The target is a glutaredoxin from Spirochaetales, and the sequence shown may be one domain of it.

Target sequence: MSVTLILNGGIKSCCSVTPTEVVKNSVRSWLPEEVELKVIDITNEPYELSGLAATAEKYFKEKVYPLVYVKDQLAMIGGVPNKKELLGMVKGEIEFGITEKDIVEAAKSLGYAE

Starting binder, a minibinder of 89 residues: NKTFTIPPPGPVPLDENTFILIFIWRKKKKGKTITARITLVIEIDKKTGKITILSLKITIETTGGDGDDEDDEEEALREALERVREILQ

Computed backbone of the complex, before any changes:
Amino acid sequence: MSVTLILNGGIKSCCSVTPTEVVKNSVRSWLPEEVELKVIDITNEPYELSGLAATAEKYFKEKVYPLVYVKDQLAMIGGVPNKKELLGMVKGEIEFGITEKDIVEAAKSLGYAE
Amino acid sequence: NKTFTIPPPGPVPLDENTFILIFIWRKKKKGKTITARITLVIEIDKKTGKITILSLKITIETTGGDGDDEDDEEEALREALERVREILQ
Repeated sequence: MSVTLILNGGIKSCCSVTPTEVVKNSVRSWLPEEVELKVIDITNEPYELSGLAATAEKYFKEKVYPLVYVKDQLAMIGGVPNKKELLGMVKGEIEFGITEKDIVEAAKSLGYAE
Repeated sequence: NKTFTIPPPGPVPLDENTFILIFIWRKKKKGKTITARITLVIEIDKKTGKITILSLKITIETTGGDGDDEDDEEEALREALERVREILQ
């Protein structure tokens, strides 16, 4: 059972950036010990996006971050699920999954694809 | 099916003040699947911290339904709108 966060220098808000280490510690505190948490900050190490994440990056560029995976499935683009959502996904109480169609439809609606 | 939309006034620029969130989740209920899709685009003013919604689209789709799915879809839409409210606070 795993949760993966792919960050681009932390999580940006109004007037500040939450550093990657703070995000990691917060999410770690939400998750049971048996859940593996992997946090990749692309400002610290090279990371190649593939599959659905690469498709999303094609349209939305750096705005795809944070990318969140649960059980190796892409769960959220552009944000981190809250505690309740993340626990629900891990426990199988919330079914999730972003598809290529979801990404393309969002891109079309915002004027990035046609 | 249900859709709630705040359409953008034009193409949305991808600048430093713009943020995009895409979140899709599904609930299974008595052999049917209710899918909620949220695409939210906001602008955050660096000086004031004011958040402006540039675009919001929420779609609720039922797969395998028996044709009387209105109440379940309304509940799903309400949940999605509440989640957007949480993101904006």

Nothing here was measured at the bench: the structures and the effects on binding alike are computed predictions.

The first mutant carried two substitutions in the starting binder, V41→L and R83→S. V41, on strand 3 of the binder, packed against the target's L110. R83, on the binder's helix, lay against the target's E85 and formed a salt bridge with it. Carrying both changes, the binder was predicted to be about as strong as the incumbent, meaning the best design so far, so the starting design stayed in place. L41 still packed on L110, and S83 kept a hydrogen bond to E85 in place of the charge pair. That bond may have made up for part of the lost attraction, though the pair of changes hides what each one did.

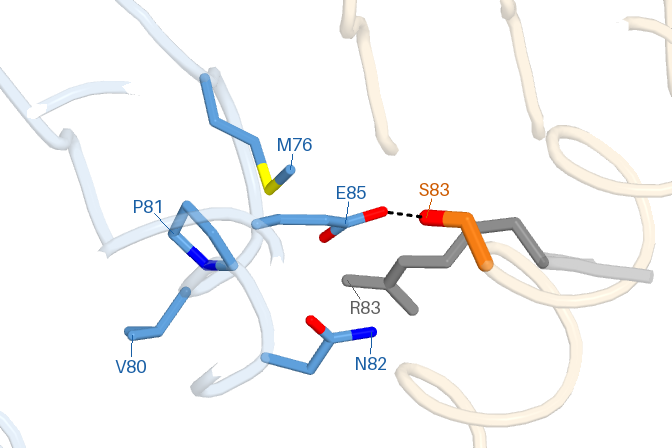
R83→S on the binder, with the old side chain in gray, the new one in orange and the target's M76, V80, P81, N82 and E85 in blue. Only one of the repeated predictions is pictured each time, with dashes for its possible hydrogen bonds; a bond that most other predictions lack is treated as absent in the text.

The second mutant changed position 41 alone, with V41→A. In the incumbent, V41 rested its branched side chain on the target's L110. With this substitution made, recognition of the target was predicted to improve by a large margin, and A41 was carried forward. The alanine itself made only slight contact with L110, but the binder's V12 now packed on L110, its P11 on G111 and its I22 on A106. A likely reading is that a smaller side chain here let neighboring residues settle closer to the target.

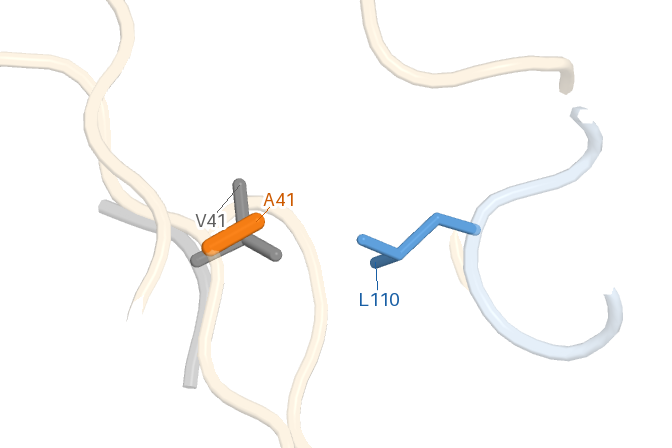
V41→A on the binder, beside the target's L110.

Next came R37→F, on strand 3. R37 held a salt bridge with the target's D102. Binding of this mutant was predicted to be worse than that of the incumbent, and R37 was kept. F37 did find contacts, lying against D102, E105 and A106, but two of those three are acidic. An aromatic ring cannot answer a negative charge as arginine does, which probably explains the loss.

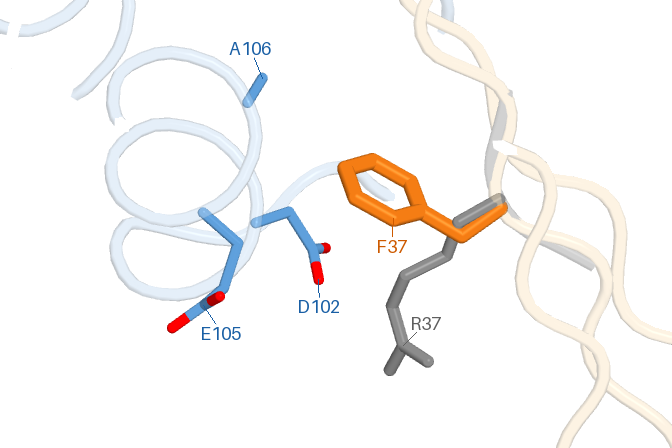
R37→F on the binder, with the target's D102, E105 and A106.

F23→L was also tried alone. F23, on strand 2, sat against three target residues: M76, E85 and M89. Here is what the substitution was predicted to do to this binder: it lowered affinity, and the incumbent stood. L23 still packed on M76 but no longer reached E85 or M89. The smaller, non-aromatic side chain probably covered too little of this surface, and new contacts by the binder's L21 and I20, along with a salt bridge from its R26 to D102, did not make up for it.

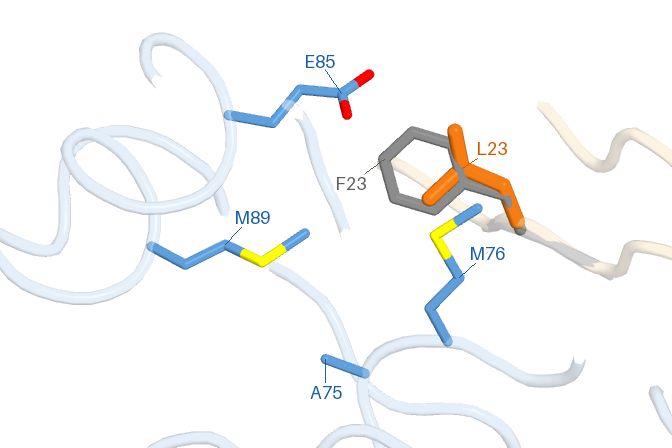
F23→L on the binder, with the target's A75, M76, E85 and M89.

Two strand 2 positions then changed together, F19→N and L21→A. F19 packed on the target's K12, while L21 made only light contact with M76, I77, G78 and G79. Think of this pair as a predicted downgrade to binding, and a large one; neither change was kept. N19 touched K12 and K63 only lightly, and A21 kept a faint contact with M76, I77 and G78. Both changes removed nonpolar surface, which is the likely cause, but the mutant cannot say which loss mattered more.

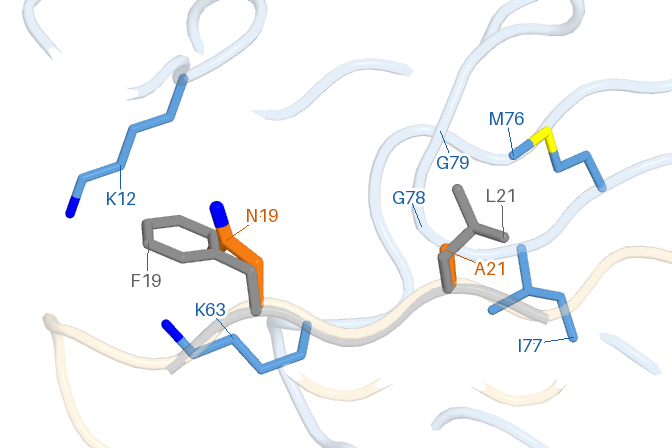
F19→N and L21→A on the binder, with the target's K12, K63, M76, I77, G78 and G79.

The following mutant joined T39→Y on strand 3 with S55→A on strand 4. T39 packed on the target's A106 and L110, and S55 brushed S109 and L110. Carrying both substitutions, the binder was predicted to be stronger than the incumbent, and Y39 and A55 were carried forward together. Y39 kept the contacts with A106 and L110 and added E105, while A55 now packed on L110. More nonpolar surface around L110 may account for the gain, though the credit cannot be divided between the two. The loop at the binder's start also shifted: P8 reached L110, while V12 gave up its contacts there and moved onto Y112.

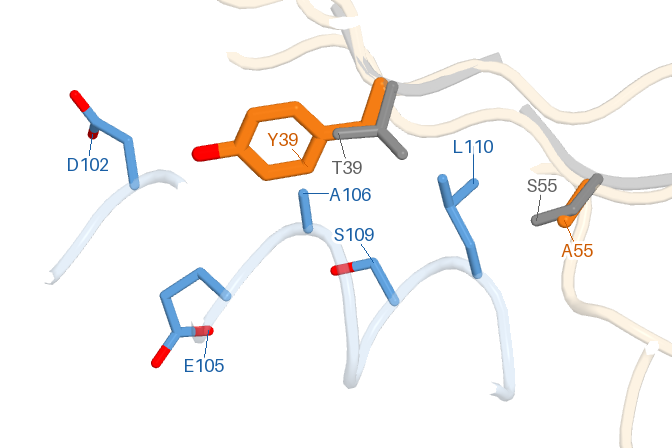
T39→Y and S55→A on the binder, with the target's D102, E105, A106, S109 and L110.

E16→M and R37→N were made together. E16, in a loop, had only slight contact with the target's K63, and R37 still held its salt bridge with D102. With the two substitutions made, recognition of the target was predicted to deteriorate, so neither was adopted. M16 touched K63 as lightly as before, and N37 made only faint contact with D102. The loss of the positive charge at 37 is the likelier cause, since asparagine is neutral. The binder's K57 gained a salt bridge with the target's E105, but that did not rescue the mutant.

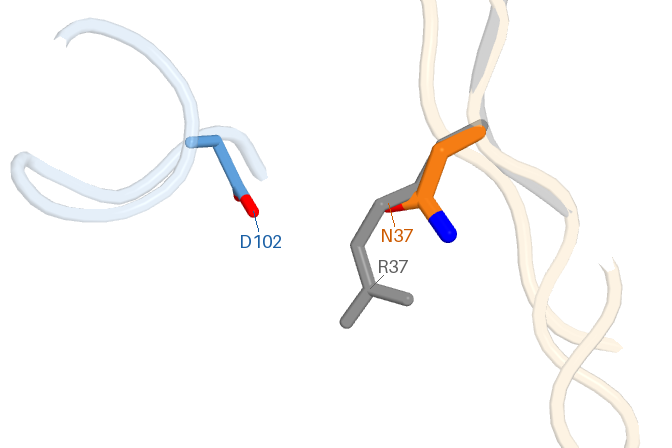
R37→N on the binder, beside the target's D102.

I22→L was paired with Y39→T, which put back the original residue at 39. I22, in the middle of strand 2, packed on the target's F60, I77, I98 and A106, and its backbone bonded to that of I77. Y39 lay on E105, A106 and L110. Binding of this mutant was predicted to be on par with that of the incumbent, which stayed unchanged. L22 kept the backbone bond, lost F60 and gained I103; T39 lost E105 but held A106 and L110. Leucine and isoleucine are close in size and equally nonpolar, which probably helped at 22.

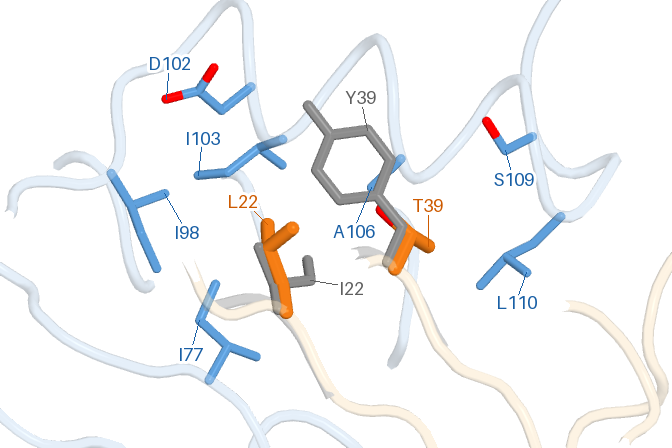
I22→L and Y39→T on the binder, with the target's I77, I98, D102, I103, A106, S109 and L110.

Two changes in the loop before the first strand followed, G10→H and V12→P. G10 had no steady contact with the target, and V12 packed on Y112. Here is what the pair was predicted to do: it raised affinity, and H10 and P12 were carried forward. P12 packed on both G111 and Y112, while H10 still had no steady contact. The added nonpolar contact at 12 is a plausible source of the gain, but the two changes were never separated, and the binder's L14 and L21 each lost a contact elsewhere.

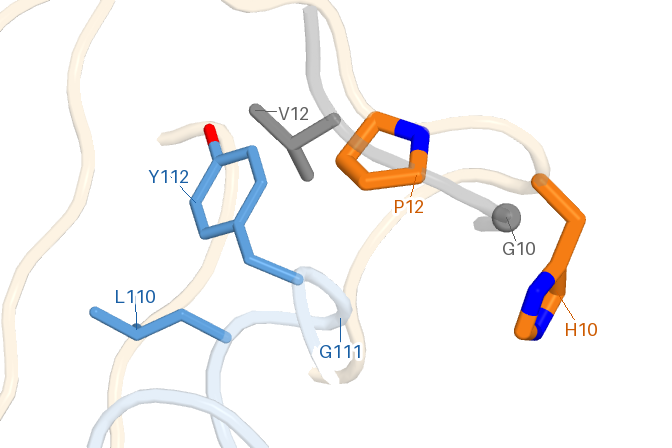
G10→H and V12→P on the binder, with the target's L110, G111 and Y112.

P12→T was then combined with F19→Q. P12 sat on the target's G111 and Y112, and F19 on K12. Think of the pair as predicted to be neutral for binding; the incumbent kept both its residues. T12 held the contacts with G111 and Y112, and its side chain added a hydrogen bond to the backbone of L110. Q19 touched K12 only lightly, and the binder's R26 lost its side-chain hydrogen bonds to the backbone of F96 and G97. Gains and losses may simply have offset each other.

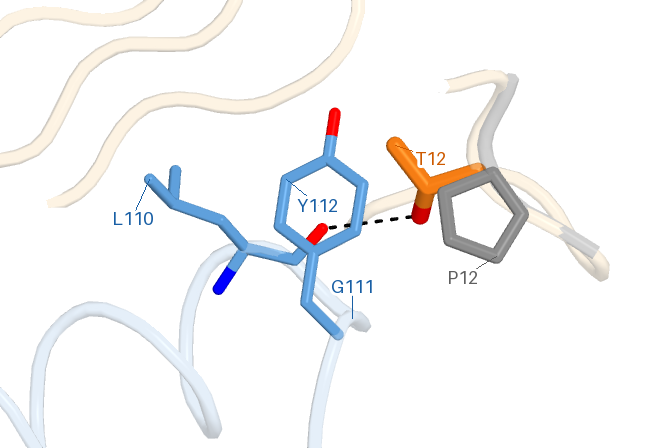
P12→T on the binder, with the target's L110, G111 and Y112.

L21→M and K57→T came next. L21 made light contact with the target's M76, I77, G78 and G79, and K57, on strand 4, packed on S109. Carrying both, the binder was predicted to be no different from the incumbent, which was retained. M21 packed more firmly on M76, and T57 swapped its packing on S109 for a hydrogen bond to the same residue. Methionine is about as large and nonpolar as leucine, so an even result at 21 is unsurprising.

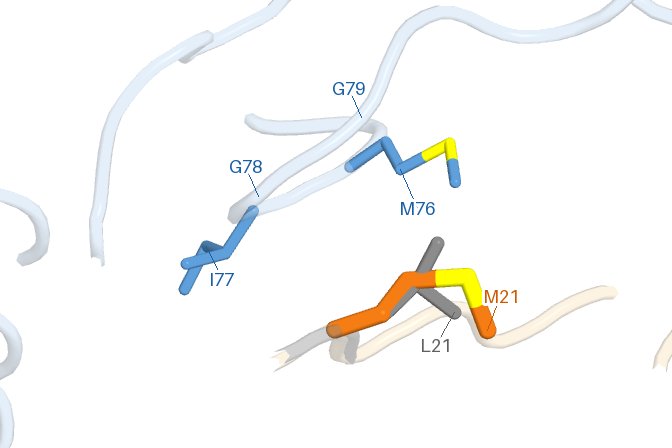
L21→M on the binder, with the target's M76, I77, G78 and G79.

R37→E and A41→V were tried as a pair, the second restoring the starting residue. R37 formed its salt bridge with the target's D102, and A41 by now packed on L110. With both made, recognition of the target was predicted to deteriorate badly, and neither was kept. E37 set a negative charge close to the negative D102, so repulsion probably contributed. V41 still packed on L110, but the binder's P8 lost its contacts with L110 and G111. Because valine returned in the same mutant, the damage cannot be laid on the glutamate alone.

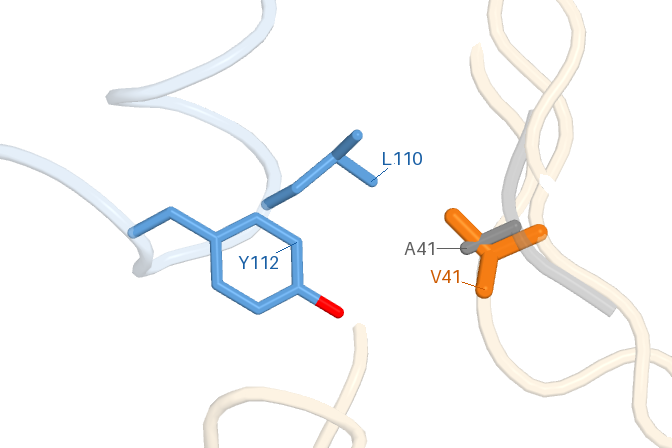
A41→V on the binder, with the target's L110 and Y112.

I20→V, on strand 2, was joined by E86→D on the helix. I20 packed on the target's F60 and K63, and E86 had a slight contact with N82. Binding was predicted to be about level with that of the incumbent, which remained. V20 kept both of its partners, while D86 lost steady contact with the target. Valine is only slightly smaller than isoleucine and just as nonpolar, which probably explains why so little changed at 20.

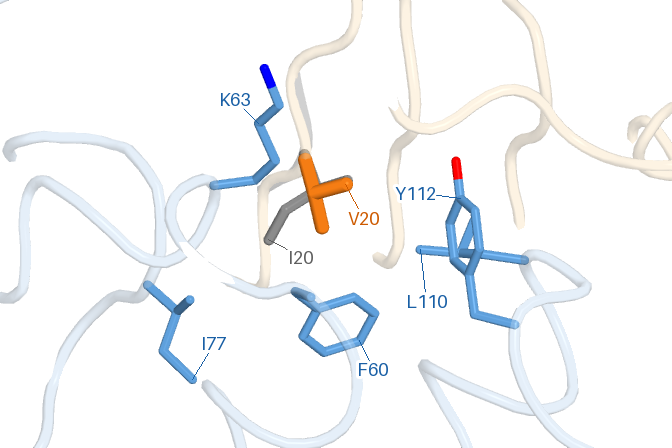
I20→V on the binder, with the target's F60, K63, I77, L110 and Y112.

I51→D, on strand 4, was made alone at a position with no steady contact with the target. Here is what it was predicted to do: it left affinity about unchanged, and I51 stayed. D51 touched nothing steadily either. The binder's R26 lost its hydrogen bond to the backbone of F96, with no clear cost. An exposed charge away from the interface would be expected to matter little.

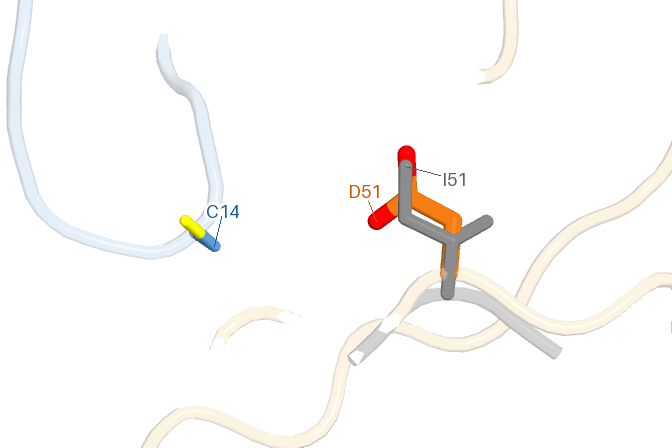
I51→D on the binder, with the target's C14.

L14→M and Y39→R were made together. L14, in the loop before strand 2, packed on the target's F60, K63 and Y112; Y39 packed on E105, A106 and L110. Think of this pair too as a neutral edit by prediction, with the incumbent unchanged. M14 kept all three contacts. R39 held A106 and L110 and formed a salt bridge with E105, an attraction that may have stood in for the lost aromatic ring.

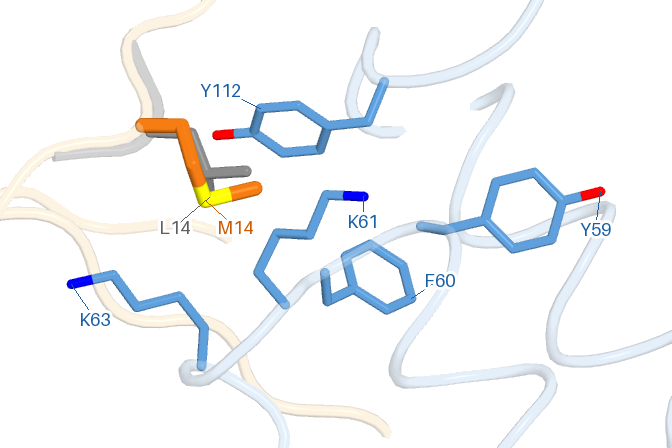
L14→M on the binder, with the target's Y59, F60, K61, K63 and Y112.

Another pair was K28→R, on strand 2, with R83→Y on the helix. K28 packed on the target's E95, while R83 packed on E85 and paired with its charge. Carrying both, the binder was predicted to be about as strong as the incumbent, and neither substitution was adopted. R28 formed a salt bridge with E95, and Y83 still packed on E85 without the charge pair. One salt bridge gained and one lost may have balanced.

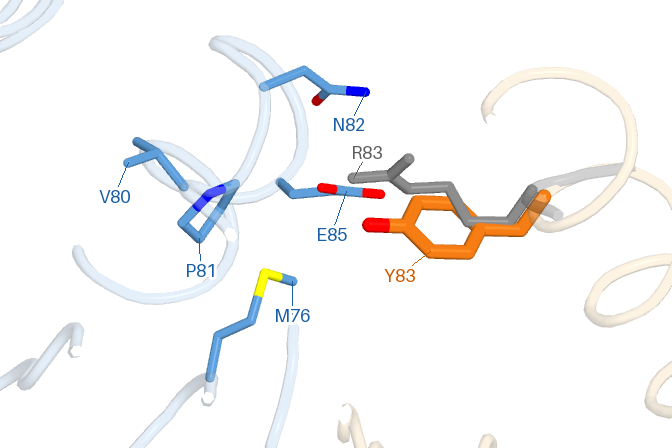
R83→Y on the binder, with the target's M76, V80, P81, N82 and E85.

R26→I and Y39→W were combined. R26, on strand 2, bonded through its backbone to the target's E95 and through its side chain to the backbone of F96 and G97. Y39 packed on E105, A106 and L110. With the two made, recognition of the target was predicted to deteriorate severely, and the incumbent stood. I26 kept the backbone bond and packed on E95 and F96, but isoleucine can neither form the side-chain hydrogen bonds nor offer a positive charge near E95. That is the probable weakness, though W39 may have contributed: it kept Y39's contacts and added a hydrogen bond to the backbone of D102, while the binder's P8 and P12 lost contacts nearby.

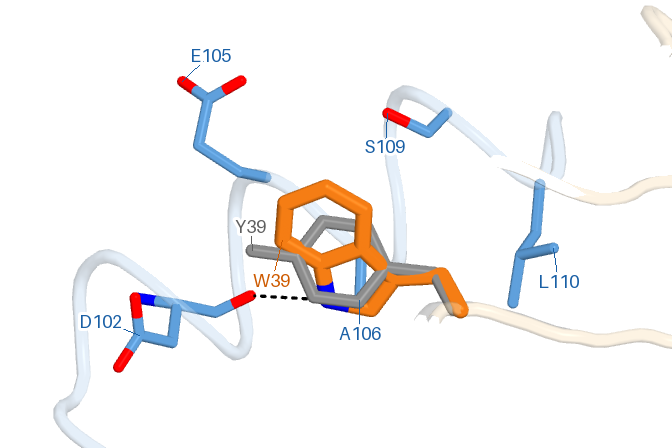
Y39→W on the binder, with the target's D102, E105, A106, S109 and L110.

Y39→F was paired with A55→S, which restored the starting serine. Y39 packed on the target's E105, A106 and L110, and A55 on L110. Binding was predicted to be on par with that of the incumbent, so Y39 and A55 remained. F39 kept all three contacts and S55 still packed on L110. Phenylalanine preserves the aromatic ring and loses only the hydroxyl, which fits the small effect.

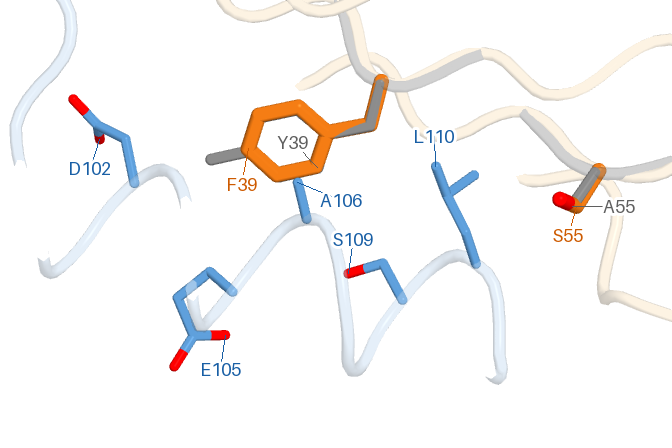
Y39→F and A55→S on the binder, with the target's D102, E105, A106, S109 and L110.

The best design overall was therefore the mutant that brought in H10 and P12, on top of A41, Y39 and A55. It was predicted to bind far better than the starting binder.

Final binder sequence: NKTFTIPPPHPPPLDENTFILIFIWRKKKKGKTITARIYLAIEIDKKTGKITILALKITIETTGGDGDDEDDEEEALREALERVREILQ

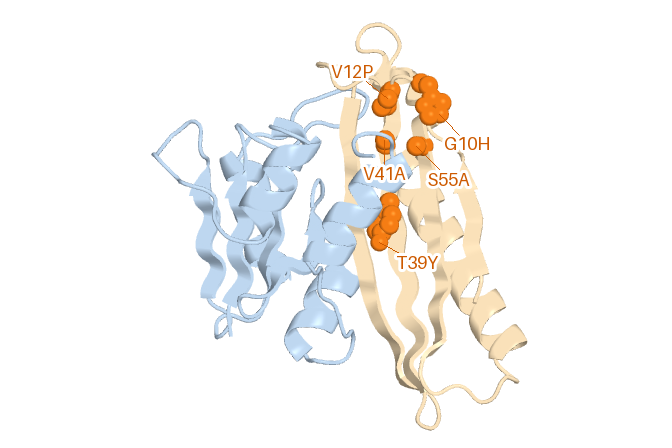
The whole final complex, with the target in pale blue, the binder in pale orange and the side chains that differ from the start as orange spheres.

For the next binder against this target, the predictions favor a positive charge facing D102. Arginine at 37 was better than phenylalanine tested alone, and the mutants carrying asparagine or glutamate there also lost ground, though each had a second change. An acid at this spot is the choice to avoid. Arginine at 26, near E95 and the backbone of F96 and G97, also looks worth keeping, with less certainty, because isoleucine was tried only alongside W39.

Strand 2 should present nonpolar side chains. Position 23 wants a large aromatic to span M76, E85 and M89; leucine fell short. Positions 20 and 22 accepted similar nonpolar residues. At 19 and 21, avoid shrinking or polarizing both at once, although Q19 and M21 were each tolerated in other pairs.

Around L110, small is better at 41: alanine clearly beat valine, while leucine, tested with a second change, did no better than valine. Position 39 is forgiving, since threonine, arginine and phenylalanine all held level in pairs; tyrosine is a sound default, and tryptophan remains doubtful. Alanine at 55 and proline at 12 arrived in favorable pairs, but serine and threonine later held level there, so neither looks essential.

Positions 14, 28, 51, 57 and 83 tolerated the changes tried, mostly in pairs, which makes them reasonable places to adjust other properties of the binder. The surest course is to protect R37, F23 and A41, the three positions where a single substitution showed a clear predicted effect.